# Mutating an antibody against a Streptomyces amidase

The surface this antibody covers on N-acetylmuramoyl-L-alanine amidase from Streptomyces is built from helices and loops. It offers leucines, alanines, several acidic glutamates and exposed backbone.

Target: MVSLSNLRPGASNDDVRTVQQALIDQGHAIPSGPTGFFGEQTRTAYREEQLALGYAETEPDGIPGYASLSALGATGTT

Starting antibody Fv: VH: EVQLVQSGAEVKKPGESLKISCKGSGYSFTSSNIGWVRQMPGEGLEWLGIIFPIVSYSKYSPSFQGQVTISVDKSINTAYLHWSSLKASDTAMYFCARRPGIPPDDLSKIGGFDPWGQGTLVTVSS VL: EIQMTQSPSTLSASVGDRVTITCRASQSVRFFLAWYQQKPGKAPKLLIYKADSLASGVPSRFSASGSGTEFTLTISGLQPDDFATYYCQQMRGLTHAFGQGTKVEIK

The predicted pose of the binder on its target:
Amino acid sequence: MVSLSNLRPGASNDDVRTVQQALIDQGHAIPSGPTGFFGEQTRTAYREEQLALGYAETEPDGIPGYASLSALGATGTT
Amino acid sequence: EVQLVQSGAEVKKPGESLKISCKGSGYSFTSSNIGWVRQMPGEGLEWLGIIFPIVSYSKYSPSFQGQVTISVDKSINTAYLHWSSLKASDTAMYFCARRPGIPPDDLSKIGGFDPWGQGTLVTVSS
Amino acid sequence: EIQMTQSPSTLSASVGDRVTITCRASQSVRFFLAWYQQKPGKAPKLLIYKADSLASGVPSRFSASGSGTEFTLTISGLQPDDFATYYCQQMRGLTHAFGQGTKVEIK
């Protein structure tokens, strides 16, 4: 569905929009909504998702990875 | 060897404040999360909320948002549950429980809550 | 909020019986589900994590299965020590709701 390579801070694309909507549906706040821009609001929401999944050995960074993306119902190639 | 030890039973009156504690030992405190659970007399387990000590962030069940505060003092490996003004309906057993943290992006390491504290009985009556 | 519905509420059984407890989630929790046993006056004890994995020291007569929205806990060959209340808990969301509990009573 989404590509991991499109999901980095500063990116603007439809994959970001898909992840933003998935984060909102999971109950995380993104005040500007699913803009398609991976800004600080999106990174903060993703960090909260990583905390919910149990990331605690190191501070979660809000950067999508394969496992967390799969948990949101999307998996990427490359 | 991993333990959570809770503060002792409390008998309080409505309107009083109260902070109960949950001290962790035998593990790196910031590498785990601490959940709080209420059990009213004769009832089931109710999720109150969780604190993430690595970032000092708390998330509450909607039913308890604004009614209690969950906090942590990392320097003494202790989590707290705090009421600014107790009600009779706060009478219950309160448990803390540890959720072991996982490495980044490795969901194969997910565990349940283990161990649990021994519980703190809070009685609020006139 | 992900709601957990547990059934039955109460179950009467005899030593040696096979008992099954069901837990349903209002939306998918994948494998983020645990089962606990609680005896009166005691803290809950972890039985199952990751939906189907036995916790350390839990007897092999306990087993569990499921993913997504439907989960079961099975006790094969019920023992006197197993008369207790059992809870499921989802850990997919930021709130980690429990089922209502199932009391397993001696018949």

Every structure and binding outcome here is a computer prediction rather than a measurement. Numbering is sequential along each chain, and antibody residues are marked heavy or light. Each design is compared with its parent, the best design so far.

## Heavy P103Y and P104M

Heavy Pro103 rests against target Glu57, while heavy Pro104 grazes target Tyr55 and Thr58. How do these mutations affect the favourability of binding?

Result: It is predicted to go down. Heavy Tyr103 still meets target Glu57 and heavy Met104 packs against target Tyr55, so contacts do not explain the loss. The prolines may usefully stiffen their loop.

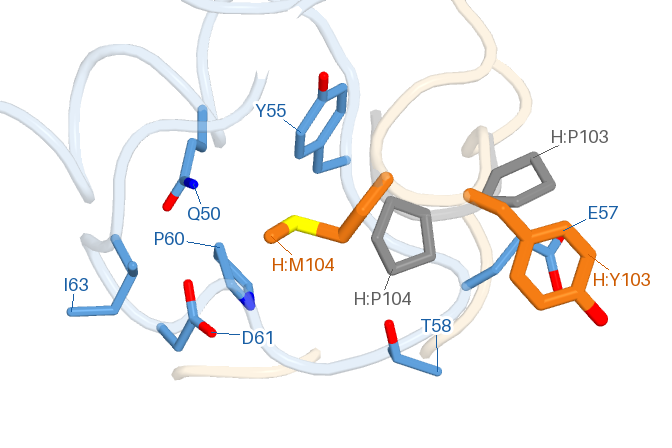
Heavy P103Y and P104M near target Tyr55, Glu57 and Thr58, with old side chains gray, new ones orange and target residues blue. Dashes in these pictures mark polar contacts in a single prediction; the description keeps to bonds found in a majority of the models.

## Heavy I54T and D105K

Heavy Ile54 covers target Ala56, Thr58 and Glu59. Heavy Asp105 hydrogen-bonds to the backbone of target Tyr66, Ala67 and Ser68. How does this design compare with the parent?

Result: It is predicted to bind worse. Heavy Thr54 shifts to target Glu57, and heavy Lys105 loses those hydrogen bonds. Either change could be responsible.

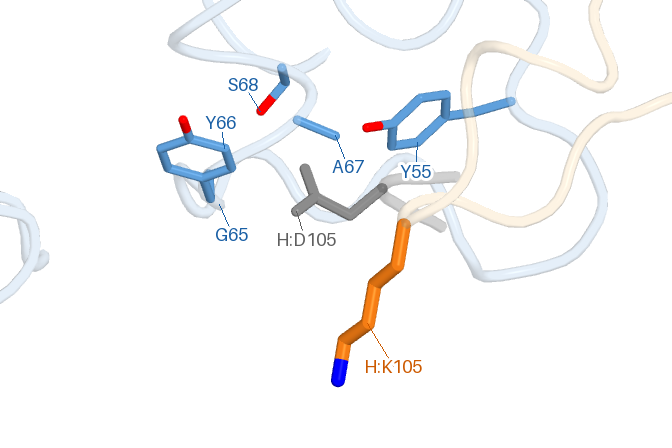
Heavy D105K beside target Tyr66, Ala67 and Ser68.

## Heavy I54D and I102Y

Heavy Ile54 lies against target Ala56, Thr58 and Glu59, and heavy Ile102 against target Gly54 and Tyr55. Does replacing both reduce affinity?

Result: Yes, predicted affinity falls sharply. The complex cannot be modelled reliably, so there are no trustworthy new contacts to explain why.

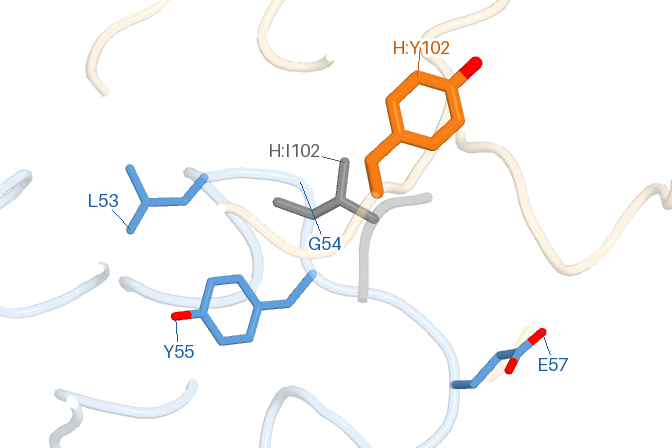
Heavy I102Y beside target Gly54 and Tyr55.

## Heavy I102N and P104S

Heavy Ile102 pairs backbones with target Gly54 and leans on target Tyr55, which heavy Pro104 brushes. If we can afford only designs that improve binding, does this one qualify?

Result: It doesn't; predicted binding goes down. Heavy Asn102 adds hydrogen bonds to target Leu53 and Ala56 but leaves target Tyr55, which heavy Ser104 now contacts. The new bonds may not repay lost hydrophobic packing or loop stiffness.

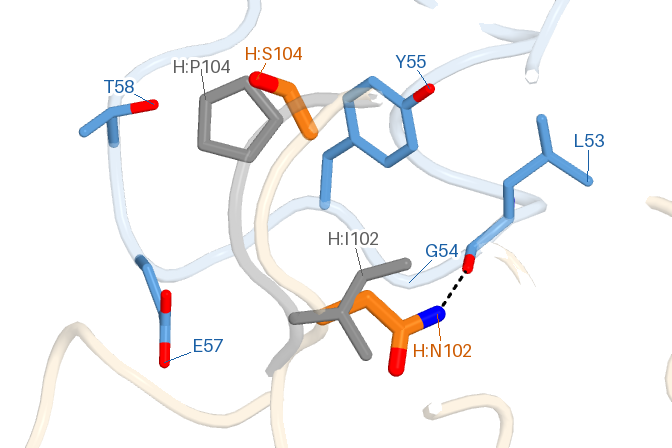
Heavy I102N and P104S near target Leu53, Gly54 and Tyr55.

## Light R30I

Light Arg30 sits against target Ala71, in a helix. Does isoleucine here damage binding?

Result: It doesn't; predicted binding improves, and this design becomes the parent. Light Ile30 touches the same alanine. A compact hydrophobic side chain probably suits that methyl group better than a flexible, charged one with no salt bridge to the target.

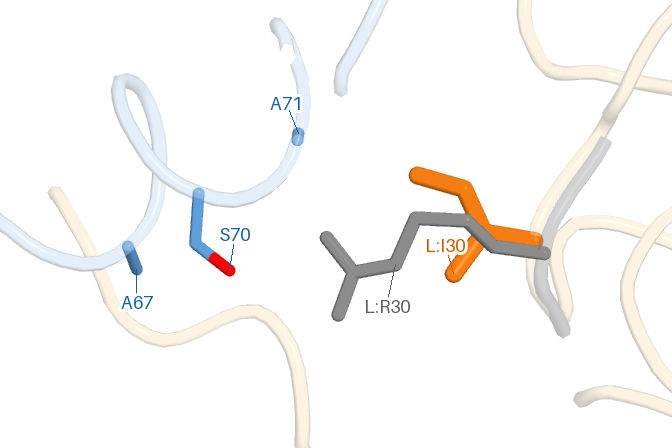
Light R30I beside target Ala67, Ser70 and Ala71.

## Heavy N33D and light H96K

Heavy Asn33 grazes target Ala56, and light His96 has no lasting target contact. What happens to the favourability of binding?

Result: It is predicted to rise, and both mutations join light R30I in the parent. Light Lys96 hydrogen-bonds to the backbone of target Ala52, while heavy Asp33 touches the target only lightly. Heavy Arg99 and Ile102 gain bonds to the backbone of target Leu51 and Glu57, respectively. Lysine plausibly suits the exposed carbonyls at a helix end, but neither mutation can be credited alone.

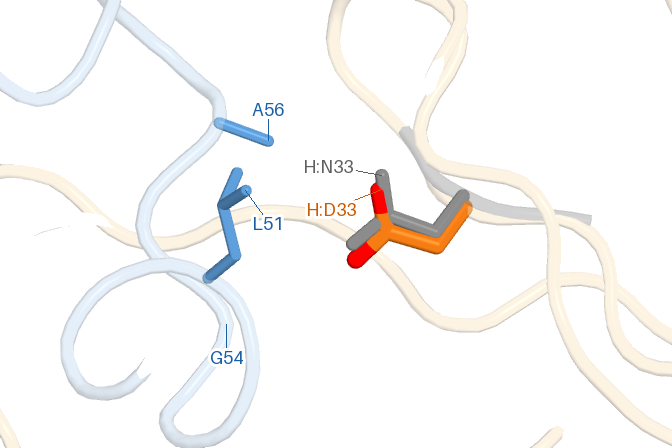
Heavy N33D near target Leu51, Gly54 and Ala56.

## Heavy P103D and light K96H

Heavy Pro103 contacts target Glu57, and light Lys96 bonds to target Ala52. With aspartate introduced and histidine restored, how does binding compare with the parent's?

Result: It is predicted to be far worse. Heavy Asp103 puts negative charge beside target Glu57, and light His96 loses the hydrogen bond. Repulsion and the missing bond may both contribute.

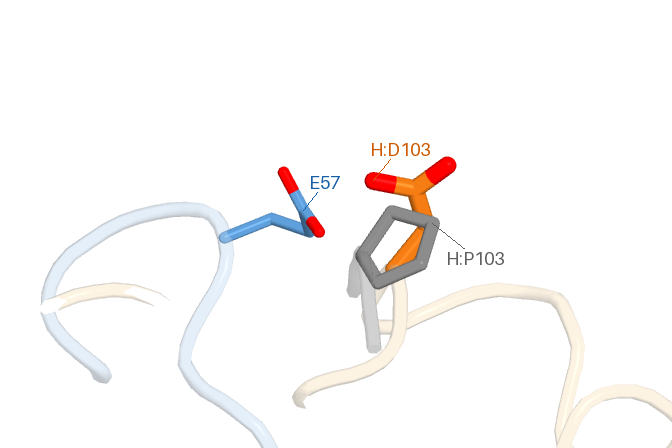
Heavy P103D beside target Glu57.

## Heavy S32W and G101L

Heavy Ser32 skims target Ala56, and heavy Gly101 skims target Gly54, Ala56 and Glu57. Does enlarging both reduce affinity?

Result: Yes, computed affinity drops greatly. Heavy Leu101 packs against target Gly54 and Ala56, but heavy Trp32 finds no stable partner and heavy Ile54 trades its usual contacts for target Glu57. The added bulk may disturb neighbouring loops.

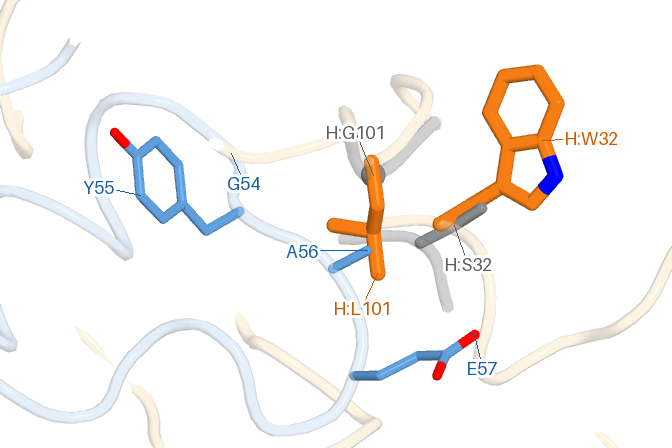
Heavy S32W and G101L with target Gly54, Ala56 and Glu57.

## Heavy S32Y

Heavy Ser32 only just reaches target Ala56. On a budget reserved for better binders, does tyrosine here earn a place?

Result: It doesn't; predicted binding declines. Like tryptophan, heavy Tyr32 makes no steady target contact. The contacts say little more, though a large ring may fit poorly here.

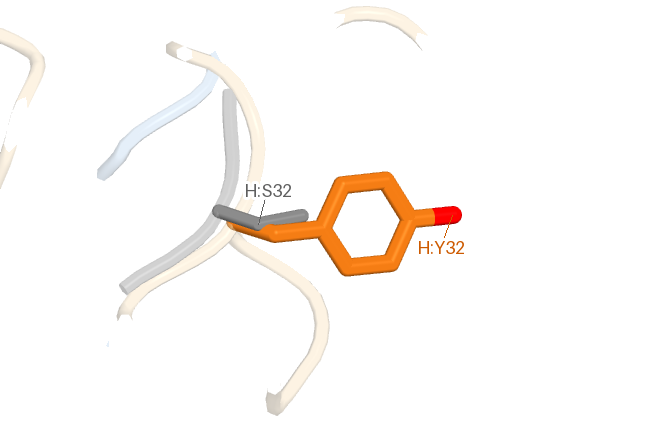
Heavy S32Y, with no target residue close enough to draw.

## Light R92Q and G93D

Light Arg92 forms a salt bridge with target Glu49, bonds to the backbone of target Ala71, and packs against target Gln26, Leu53 and Ala71. Light Gly93 grazes target Ala52. Do these mutations damage binding?

Result: They do; predicted binding suffers badly. Both new residues make only glancing contact, and light Lys96 loses its bond to target Ala52. Losing the arginine's network probably matters, though the aspartate may add to the cost.

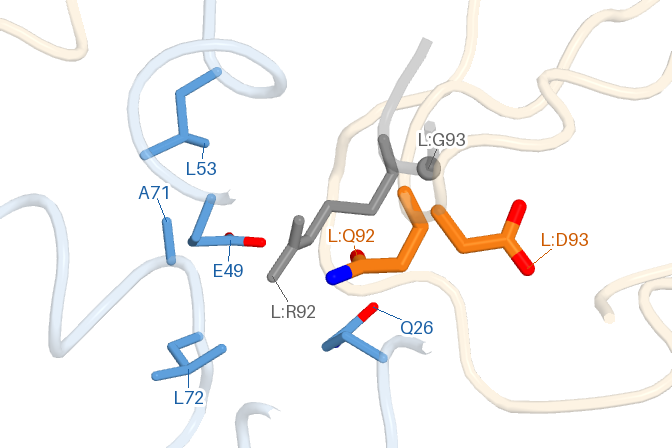
Light R92Q and G93D near target Gln26, Glu49 and Ala71.

## Light R92E

Here light Arg92, which links target Glu49 and Ala71, changes alone. How is the favourability of binding affected?

Result: It is predicted to fall. Light Glu92 merely brushes target Gln26 and Ala71. Neither glutamate nor glutamine keeps the salt bridge or backbone bond, suggesting that this site needs arginine's reach and positive charge.

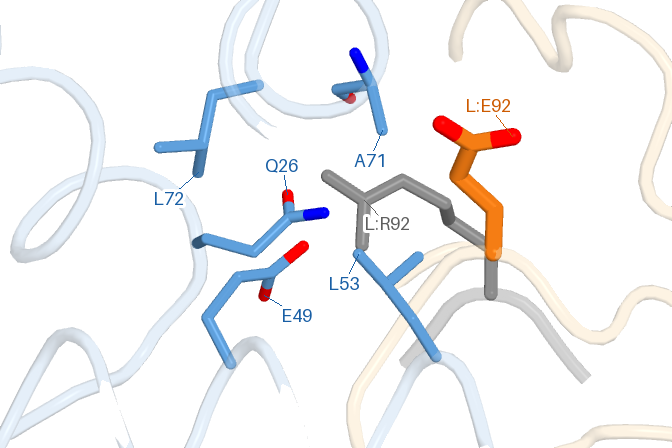
Light R92E near target Gln26, Glu49 and Ala71.

## Heavy S31T and I110L

Heavy Ser31 lightly touches target Ala56, as heavy Ile110 does target Leu53. After both mutations, how does the design compare with the parent?

Result: It is predicted to bind comparably, so the parent stays. Heavy Thr31 gains packing against target Glu57, heavy Leu110 remains peripheral, and heavy Leu107 loses target Leu53. These shifts may cancel or simply matter little.

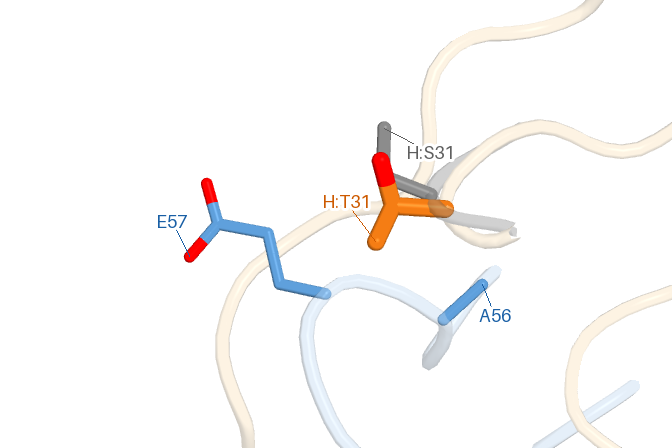
Heavy S31T beside target Ala56 and Glu57.

## Heavy I54D and I110V

Heavy Ile54 covers target Ala56, Thr58 and Glu59, while heavy Ile110 skims target Leu53. Do these mutations reduce affinity?

Result: Yes, modelled affinity decreases. Heavy Asp54 moves to target Glu57, and heavy Val110 has no steady contact. Heavy Val55 loses its packing, and heavy Lys59 its salt bridge with target Glu48, although heavy Thr30 gains a hydrogen bond to target Glu57. As with threonine, a smaller polar residue at heavy position 54 may unseat this loop.

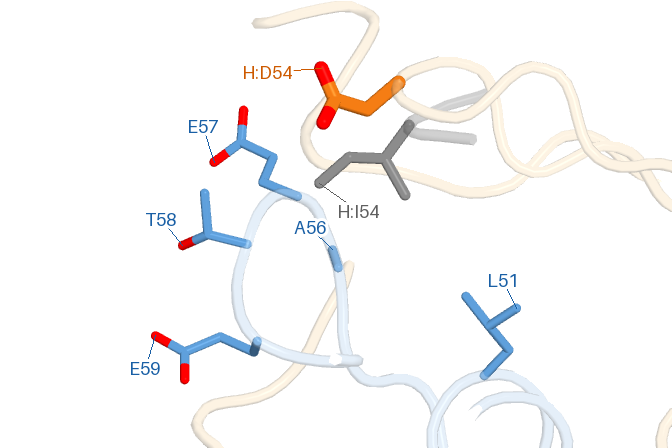
Heavy I54D near target Ala56, Glu57, Thr58 and Glu59.

## Heavy F52L and D105K

Heavy Phe52 rests on target Leu51. In this parent, heavy Asp105 only grazes target Tyr55 and Gly65 through Ala67. If only improved binding merits the expense, does this design qualify?

Result: It doesn't; predicted binding falls steeply. Heavy Leu52 retains target Leu51, and heavy Lys105 brushes target Ala67. Heavy Ile54 loses target Thr58 and Glu59, and heavy Arg99 its bond to target Leu51. The aromatic ring may support its neighbours, but the lysine could also be responsible.

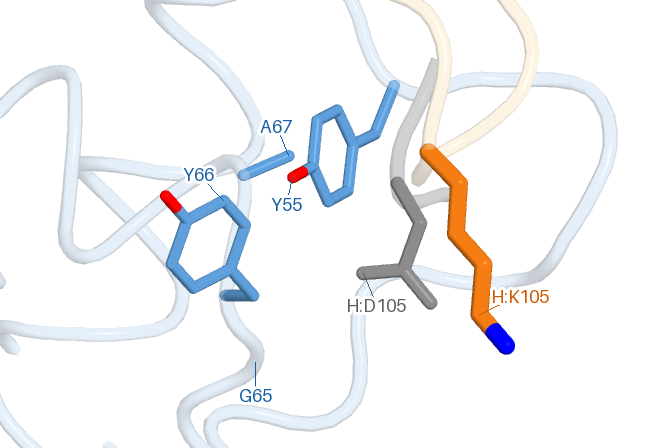
Heavy D105K beside target Tyr55, Gly65, Tyr66 and Ala67.

## Heavy P103Y and P104V

Heavy Pro103 meets target Glu57, and in this parent heavy Pro104 packs against target Tyr55. Does replacing them damage binding?

Result: It does; predicted binding suffers. Both new residues keep those partners, so the cause may again be loop shape or stiffness.

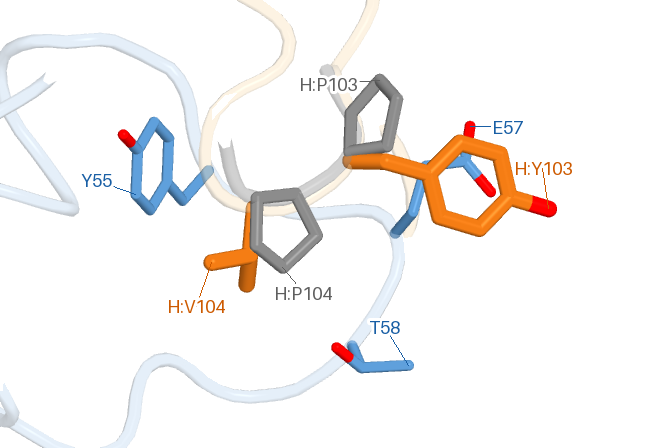
Heavy P103Y and P104V near target Tyr55, Glu57 and Thr58.

## Heavy Y57H and I102F

Heavy Tyr57 packs against and hydrogen-bonds to target Glu48. Heavy Ile102 covers target Gly54 and Tyr55 and pairs backbones with that loop. How does the favourability of binding change?

Result: It is predicted to drop a long way. Heavy His57 loses hold of the target. Heavy Phe102 keeps backbone bonds to target Gly54 and Ala56 but loses its packing and the bond to target Glu57. New packing elsewhere apparently cannot compensate.

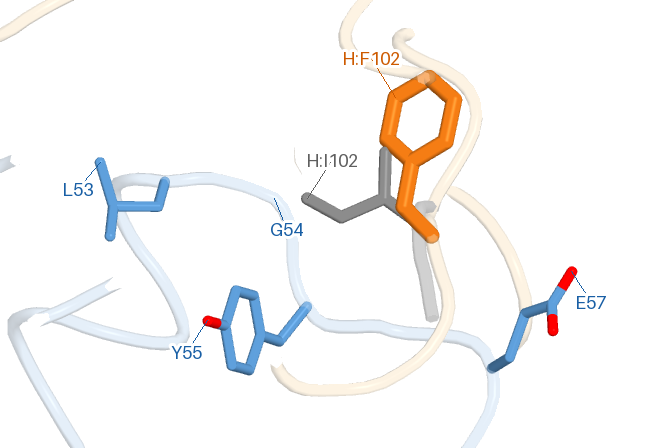
Heavy I102F near target Gly54, Tyr55 and Glu57.

## Light R30I, heavy N33D and light H96K together

The best design carries these three mutations. It is predicted to bind far better than the starting antibody, with a confidently modelled interface.

Final design: VH: EVQLVQSGAEVKKPGESLKISCKGSGYSFTSSDIGWVRQMPGEGLEWLGIIFPIVSYSKYSPSFQGQVTISVDKSINTAYLHWSSLKASDTAMYFCARRPGIPPDDLSKIGGFDPWGQGTLVTVSS VL: EIQMTQSPSTLSASVGDRVTITCRASQSVIFFLAWYQQKPGKAPKLLIYKADSLASGVPSRFSASGSGTEFTLTISGLQPDDFATYYCQQMRGLTKAFGQGTKVEIK

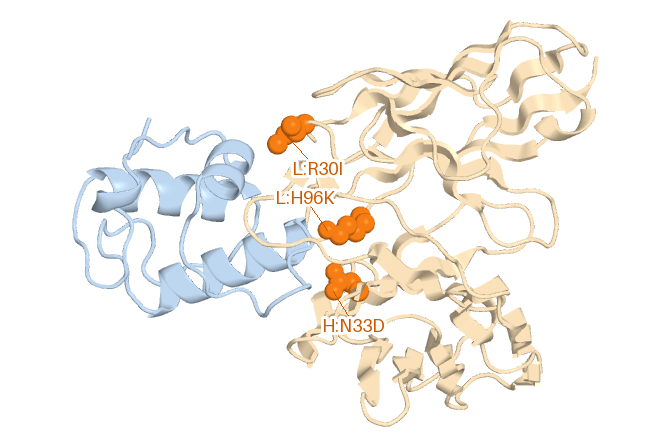
The whole final complex, with the target pale blue, the antibody pale orange and the mutated side chains as orange spheres.

What does this target want from a binder? Along its helices, the predictions favor positive side chains with specific partners: light Arg92 for target Glu49, heavy Lys59 for target Glu48, and heavy Arg99 and light Lys96 for the backbone around target Ala52. Heavy Tyr57 adds a hydrogen bond to target Glu48. Beside target Ala71, hydrophobic light Ile30 is preferred to arginine.

Around the target loop from Gly54 to Glu59, they favor hydrophobic packing from heavy Ile54 and Ile102, backbone pairing through the latter, and prolines at heavy positions 103 and 104, with heavy Phe52 nearby on target Leu51. These preferences rest on paired mutations, so each is less certain individually.

The predictions argue against removing light Arg92 or placing a large ring at heavy position 32. More tentatively, they disfavor lysine at heavy position 105 and acids at heavy positions 54 and 103, which face the target's glutamates.